Client: What is the target?

Consultant: A PadR family transcriptional regulator from the TACK group, possibly just one domain of it.

Client: The target sequence is: MFNTKLKKIILHILRDKGGLHAYGIIKAFNEYTLGYYKPSTGALYPALKSLVEEGMVEEALVDGRKIYRLTDKGRIAISLDTPLQEHIKRVIAKDAPYRELWNIGKTIFSNWDKLDNSRREKVKMLVNEFEIRIREVIEGG

The starting minibinder is: MSDAELFKKFLTFDIFVLSELKYFIEAFVYSDDDDDDSEEDVRFLKRAIKAISKAIKKLSKRLKKVLKEIKKEKQ

Modelled complex:
């Protein structure tokens, strides 16, 4: 099973997102890998059970649903500075700009053939303005 | 900006992001932690690497066509 690698990613997700039910953890995997990977429930639940048994994660009932969240032991376990953990931090903790831009691009190109010329020009205008505004921020504008 | 220039921006971005994701998953697959992993567990992640590589190749081909189109527009 995906015990060691999967468990490390679960811990980072819970640190970044806080307490989540199992579906929320699967959704986070999917979001962070741009839809290229999400664990099955058959892989996820044994990993969660192992993390709970190790004292890294705790269960709580909220509105009749099981929520998983980090314990203090779990937070300490992922605080170690290693190359793998640095890559996980970069991908998970830096989710907003890359994931949001990826989703914007996907929306534009999935619908491009359906847009009339007026809407296509508006989209191009918005993208150009966004690029200019971002460049201004980066350059201290 | 032309349609081709818009496509160039997002194709370039998509290739960059997928390359970073591929690098992350590859580092994860080949880390020192794989002593406990079954061949089946690693196979899941290797399938993701293959799918991402295929997507990068497909996007790169589209980018080449877009770059040719931009070159024609500048004549």
């Amino acid at each position: 099973m995906f015990n060691t690698k999967l468990k490390k990613i679960i811990l980072h997700i819970l640190r970044d997102k806080g307490g989540l039910h199992a579906y929320g953890i699967i959704k986070a995997f999917n979001e962070y890998t741009l839809g290229y990977y999400k664990p099955s429930t058959g892989a996820l639940y044994p990993a969660l059970k192992s993390l709970v048994e190790e004292g890294m994660v705790e269960e709580a009932l909220v509105d009749g649903r099981k929520i998983y969240r980090l314990t203090d032991k779990g937070r300490i376990a992922i605080s170690l500075d290693t190359p793998l953990q640095e890559h996980i931090k970069r991908v998970i903790a830096k989710d907003a700009p890359y994931r949001e831009l990826w989703n914007i691009g996907k929306t534009i190109f999935s619908n491009w053939d359906k847009l009339d010329n007026s809407r296509r020009e508006k989209v191009k205008m918005l993208v150009n303005e966004f690029e200019i505004r971002i460049r201004e921020v980066i350059e201290g504008g | 900006m032309s349609d081709a220039e818009l496509f160039k921006k997002f194709l370039t971005f998509d290739i960059f992001v997928l390359s970073e994701l591929k690098y992350f998953i590859e580092a994860f697959v080949y880390s020192d932690d794989d002593d406990d992993d079954s061949e089946e567990d690693v196979r899941f992640l290797k399938r993701a690497i293959k799918a991402i590589s295929k997507a990068i190749k497909k996007l790169s081909k589209r980018l080449k066509k877009v770059l040719k189109e931009i070159k024609k527009e500048k004549q």

Where does it sit?

Consultant: The binder's first helix lies along a mostly helical target surface that includes H87, W102, F109 and W112. Its second helix meets the target loop carrying Y36 and Y37. All structures and binding outcomes here are computed, not measured.

Client: In the first round, does L6->A + F7->L + F28->L weaken or strengthen the binder's predicted grip?

Consultant: Weakens it. In the first helix, A6 loses target W112 and V127, and L7 loses target F109, while L28 stays against target K5 and I9. Smaller side chains probably leave the greasy patch around W112 underfilled.

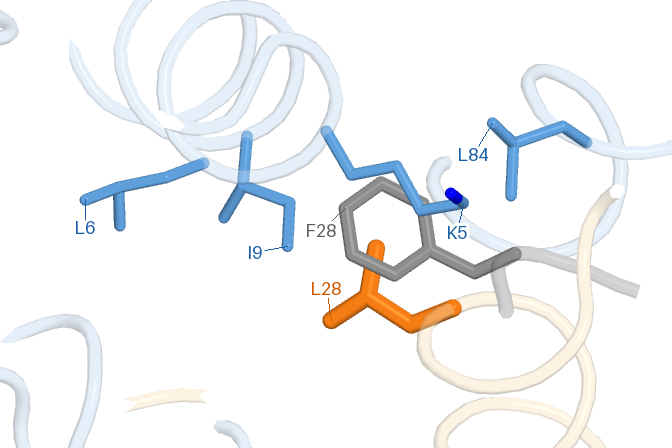
F28->L near target K5, I9 and L84, with the old side chain gray, the new one orange and target residues blue. Here and below, any dashes link polar atoms that lie close in one sampled model; the description keeps to bonds found in a majority of the models.

Client: Does L6->N + D14->N + D34->L give better predicted affinity than the start?

Consultant: No, far poorer, and no reliable binding arrangement emerges. Binder D14 normally touches target W102, and loop residue D34 only grazes target K5. Polar asparagine at 6, facing target W112 and V127, is a plausible culprit.

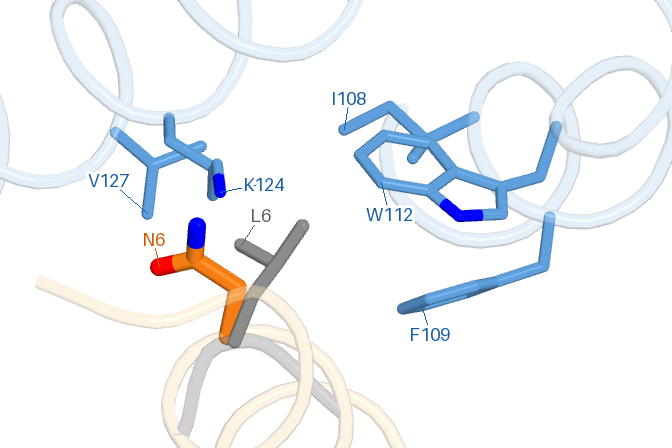
L6->N overlaid on the earlier pose, near target W112, K124 and V127.

Client: Suppose we make F28->K + E40->Q + D41->E. Gain, loss or no real change?

Consultant: A predicted loss, with the new side chains' placement uncertain. Binder E40 has no steady partner, and D41 rests on target F2. Lysine at 28 may suffer from bringing positive charge near target K5.

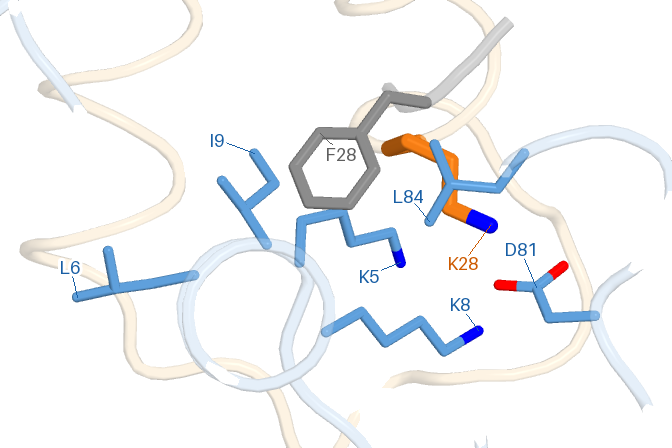
F28->K near target K5, K8 and I9.

Client: Is modelled binding enhanced by F7->M + L45->V + A51->S?

Consultant: No, diminished. Binder M7 keeps target W112 but loses F109. In the second helix, V45 still meets target Y37, but S51 only brushes Y36. The binder also shifts, so blame is hard to assign.

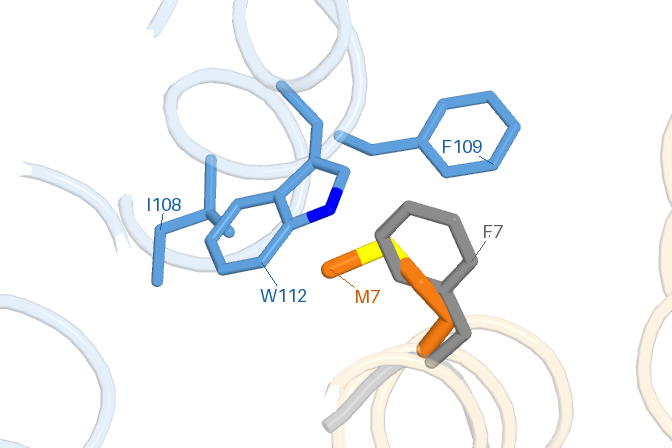
F7->M near target F109 and W112.

Client: Say whether F7->I alone raises predicted binding.

Consultant: It doesn't; it lowers it, and the binder's position becomes uncertain. Binder F7 spans target F109 and W112. Isoleucine is greasy too, but shorter and branched near the backbone, so reach and shape probably matter.

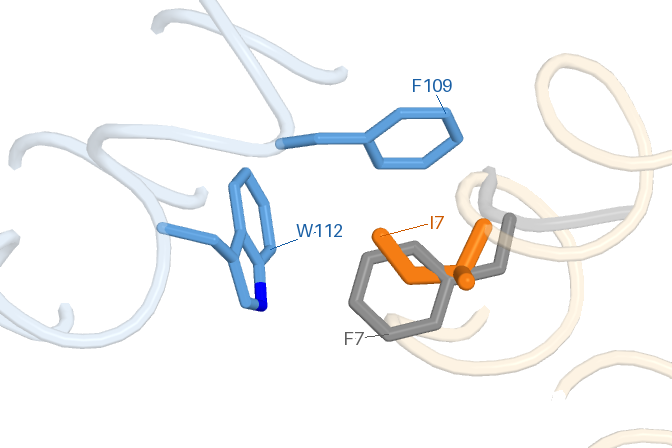
F7->I near target F109 and W112.

Client: Does D14->F weaken or strengthen the predicted grip?

Consultant: Strengthens it. Midway along the first helix, aspartate touches only target W102, whereas phenylalanine also reaches G105 and F109. Glycine has no side chain, which likely leaves room for a ring between these aromatics. This becomes the best design so far.

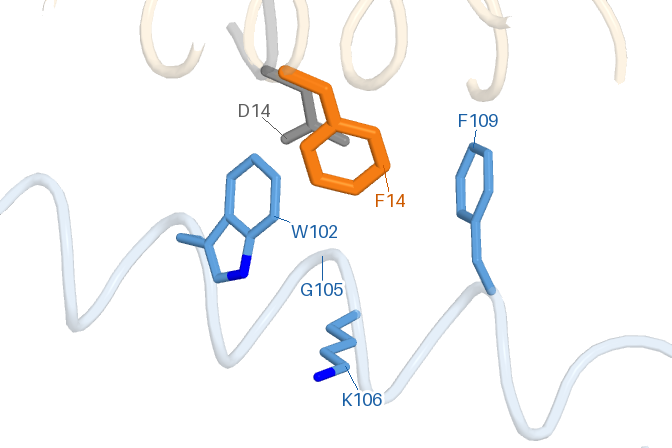
D14->F near target W102, G105 and F109.

Client: Does L6->I + F13->A + A55->R give better affinity than that design?

Consultant: No, predicted affinity is poorer. Binder I6 loses target W112, and A13 gives up phenylalanine's packing with target Y98, L101 and W102. R55, like the alanine, only skims target Y36. Lost hydrophobic contact is the likely cost.

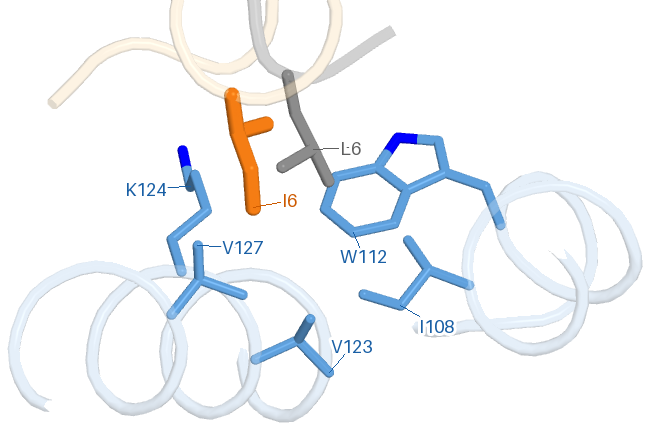
L6->I near target W112, K124 and V127.

Client: Suppose we make only L6->E. Gain, loss or no real change?

Consultant: A large predicted loss, with no dependable pose. Binder L6 sits against target W112 and V127. Burying a charge there is probably costly, even with target K124 nearby.

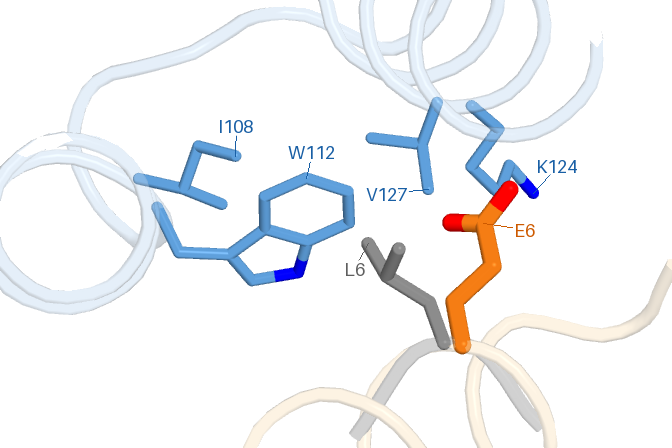
L6->E overlaid on the earlier pose, near target W112, K124 and V127.

Client: Is binding enhanced by F7->M + F24->V + F44->Q?

Consultant: No, it is essentially unaltered in the prediction. Binder M7 reaches both target F109 and W112 this time. V24 keeps target H87 and I88 but loses V91, and Q44 still meets target Y37. A new hydrogen bond from binder E20 to target H87 may offset lost packing. These changes are not kept.

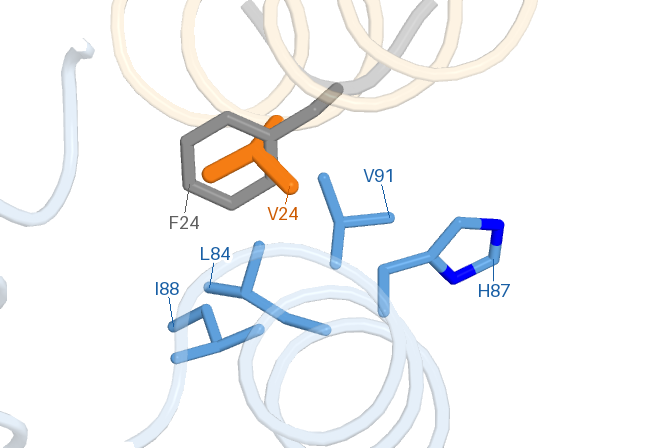
F24->V near target H87, I88 and V91.

Client: Say whether V17->I + F24->Y + A55->I raises predicted binding.

Consultant: It doesn't; it lowers it. Binder I17 adds target Y98 and I55 settles against target Y36, but Y24 loses target I88 and V91, keeping only H87. Its hydroxyl may fit poorly on that nonpolar surface.

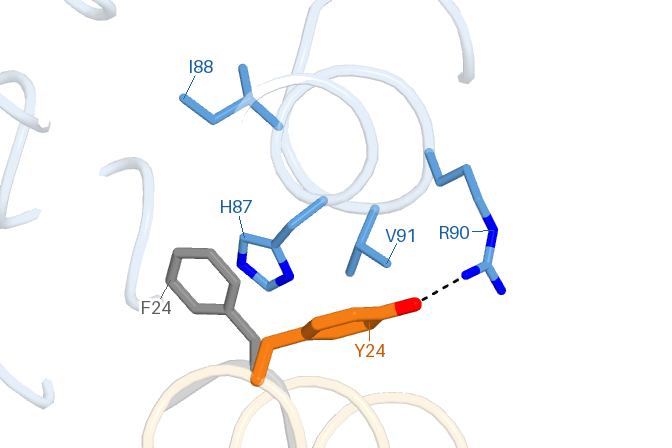
F24->Y near target H87, I88 and V91.

Client: Does F10->L + F24->V + F44->Q weaken or strengthen the predicted grip?

Consultant: Strengthens it, and all three carry forward. Binder L10 keeps target I108 and F109 while losing G105 and V127. V24 touches target H87 and I92, and Q44 hydrogen-bonds to the backbone of target K38. Binder E20 gains a hydrogen bond to target H87 and a salt bridge to R90, perhaps because valine leaves it room. The earlier combination with F7->M was neutral, so having L10 and F7 may matter, but no change is isolated.

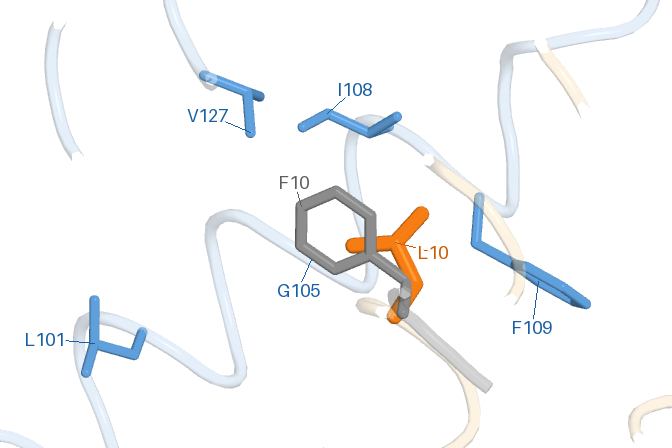
F10->L near target G105, I108, F109 and V127.

Client: Does E39->D give better affinity than the best design so far?

Consultant: No, predicted affinity is about equal, and it is not kept. This binder loop position goes from no steady contact to grazing target F2. Binder E20 loses its bridge to target R90 without evident cost.

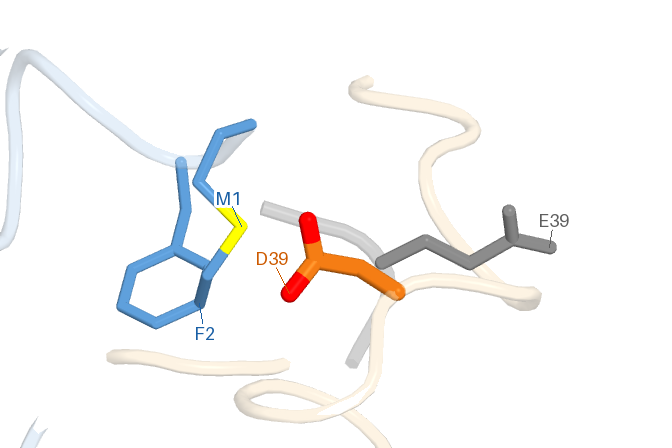
E39->D near target M1 and F2.

Client: Suppose we make D3->A + F14->R + L45->E. Gain, loss or no real change?

Consultant: A predicted loss. Binder A3 forfeits salt bridges to target R120 and K124, and E45 loses target F2. R14 hydrogen-bonds to the backbone of target W102 but leaves G105 and puts positive charge beside K106. Any of these could contribute.

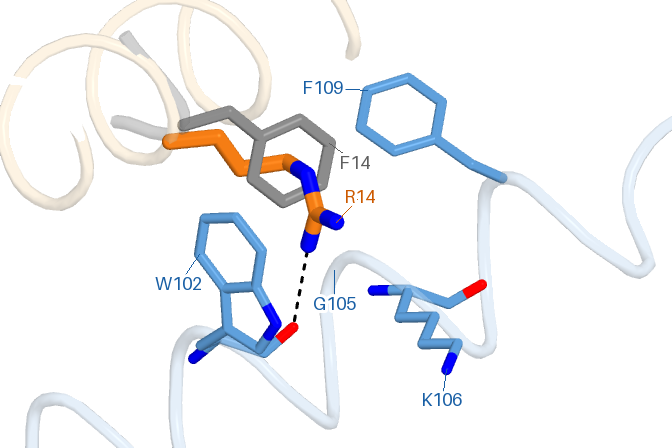
F14->R near target W102, G105, K106 and F109.

Client: Is modelled binding enhanced by F7->G + L21->F + F28->R?

Consultant: No, greatly diminished, and no trustworthy pose remains. Glycine removes the ring against target F109 and W112 and may loosen the helix. Phenylalanine could crowd binder L21's place by target T33, L34 and Y36, while arginine brings charge toward target K5.

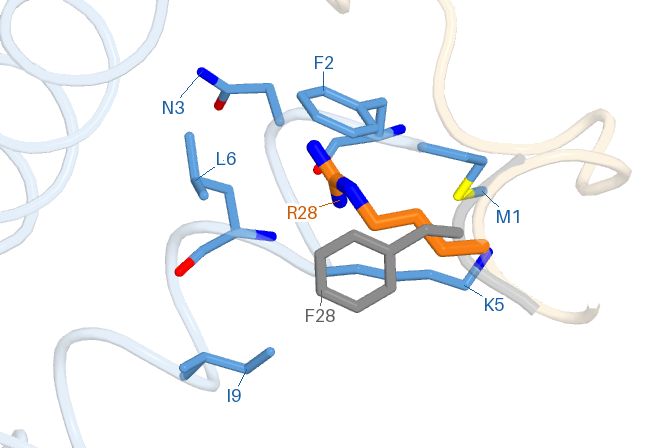
F28->R overlaid on the earlier pose, near target F2, K5, L6 and I9.

Client: Say whether I25->L + E39->D + A55->D raises predicted binding.

Consultant: It does, and this becomes the best design so far. Binder D55 packs against and hydrogen-bonds to target Y36, which alanine hardly reached. L25 just brushes target T33, D39 meets target N3, and binder V24 regains target I88 and V91. Since E39->D alone was neutral, the Y36 bond is an appealing explanation, though unproven.

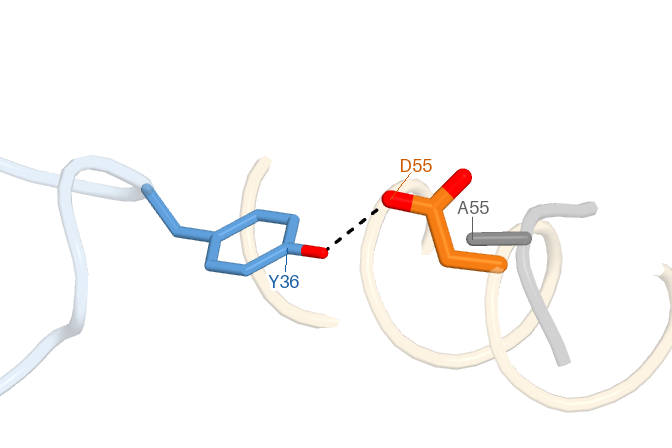
A55->D beside target Y36.

Client: Does D3->L weaken or strengthen the predicted grip?

Consultant: Weakens it. Near the start of the first helix, leucine still touches target W112 but cannot form aspartate's salt bridge to K124. That attraction seems to outweigh any repulsion from nearby target E121.

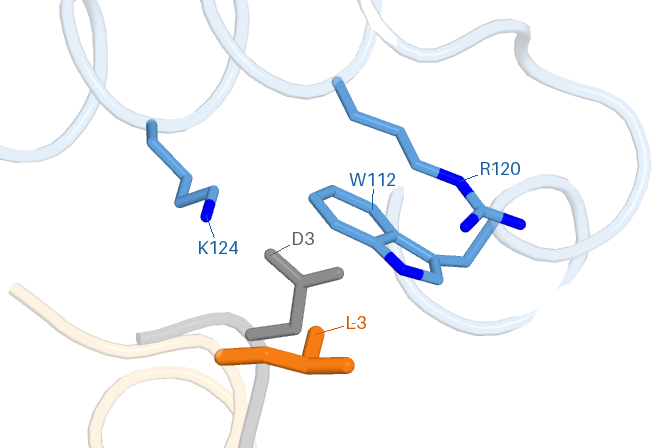
D3->L near target W112, R120 and K124.

Client: Does F14->R + E20->V + A51->I give better predicted affinity than the best design so far?

Consultant: No, far poorer. Binder R14 again loses target G105 and sits by K106. V20 trades polar bonds to target H87 and R90 for packing with V91 and I92, while I51 stays on target Y36. Charge at 14 and the missing bonds at 20 may both hurt.

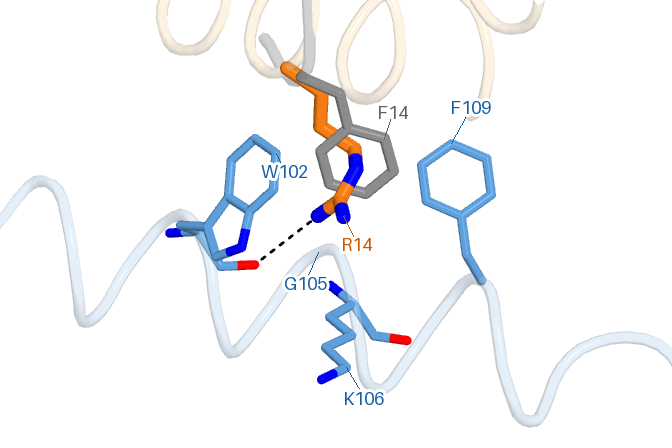
F14->R near target W102, G105, K106 and F109.

Client: Suppose we make D3->L + E20->Y + A48->T. Gain, loss or no real change?

Consultant: A large predicted loss. Binder L3, already unfavorable alone, lacks the bridge to target K124. Y20 hydrogen-bonds to target H87 but loses R90, and T48 stays against target Y36. The contacts don't fully explain so steep a drop.

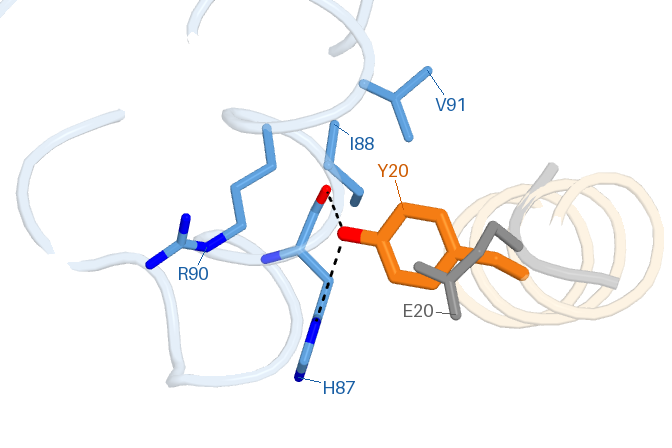
E20->Y near target H87, R90 and V91.

Client: Is modelled binding enhanced by S2->Q + L6->F + L10->H?

Consultant: No, greatly diminished. Binder Q2 loses a faint touch on target K124, F6 keeps leucine's partners, and H10 loses target I108. Histidine may be too polar here, and the bulkier F6 may displace binder M1 and D3, which both lose contacts.

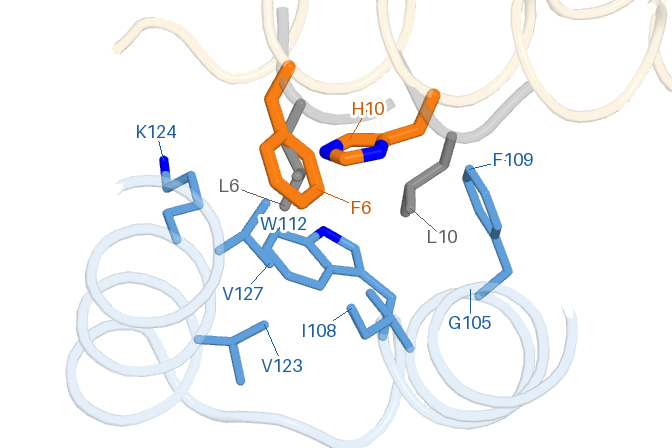
L6->F + L10->H near target I108, F109, W112 and V127.

Client: Which design is best overall?

Consultant: The one carrying F10->L + D14->F + F24->V + I25->L + E39->D + F44->Q + A55->D. It has a confidently modelled interface and is predicted to bind far better than the start.

Its sequence is: MSDAELFKKLLTFFIFVLSELKYVLEAFVYSDDDDDDSDEDVRQLKRAIKAISKDIKKLSKRLKKVLKEIKKEKQ

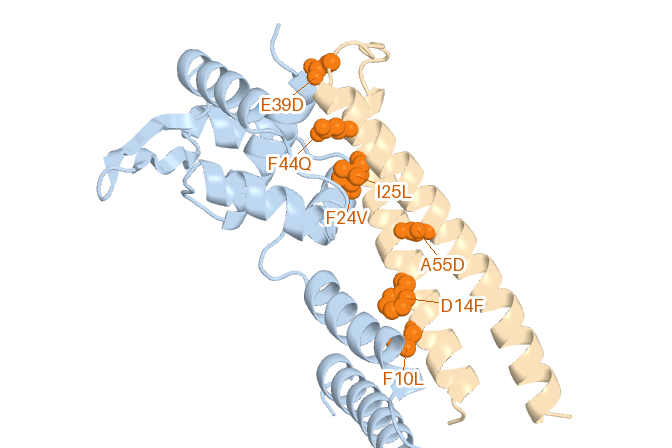
The final complex, with the target pale blue, the binder pale orange and side chains that differ from the start as orange spheres.

Client: What does this target want from a binder?

Consultant: The predictions favor a hydrophobic face on the first helix: binder L6, F7, L10, F13 and F14 covering the target's W102, I108, F109, W112 and V127. Single changes support phenylalanine over aspartate at 14, phenylalanine over isoleucine at 7, and leucine over glutamate at 6. Farther along, binder L21, V24 and F28 supply nonpolar packing, though that evidence comes from combined changes.

Around this core, they favor polar partners: binder D3 for target K124 and, less certainly, E20 for target H87 and R90, and D55 for target Y36, with Q44 beside target Y37.

They disfavor charge at binder position 6, isoleucine at 7 and losing the acid at 3. Combined changes also caution against alanine at 13, tyrosine at 24, polar residues at 6 or 10, and positive charge at 14 or 28.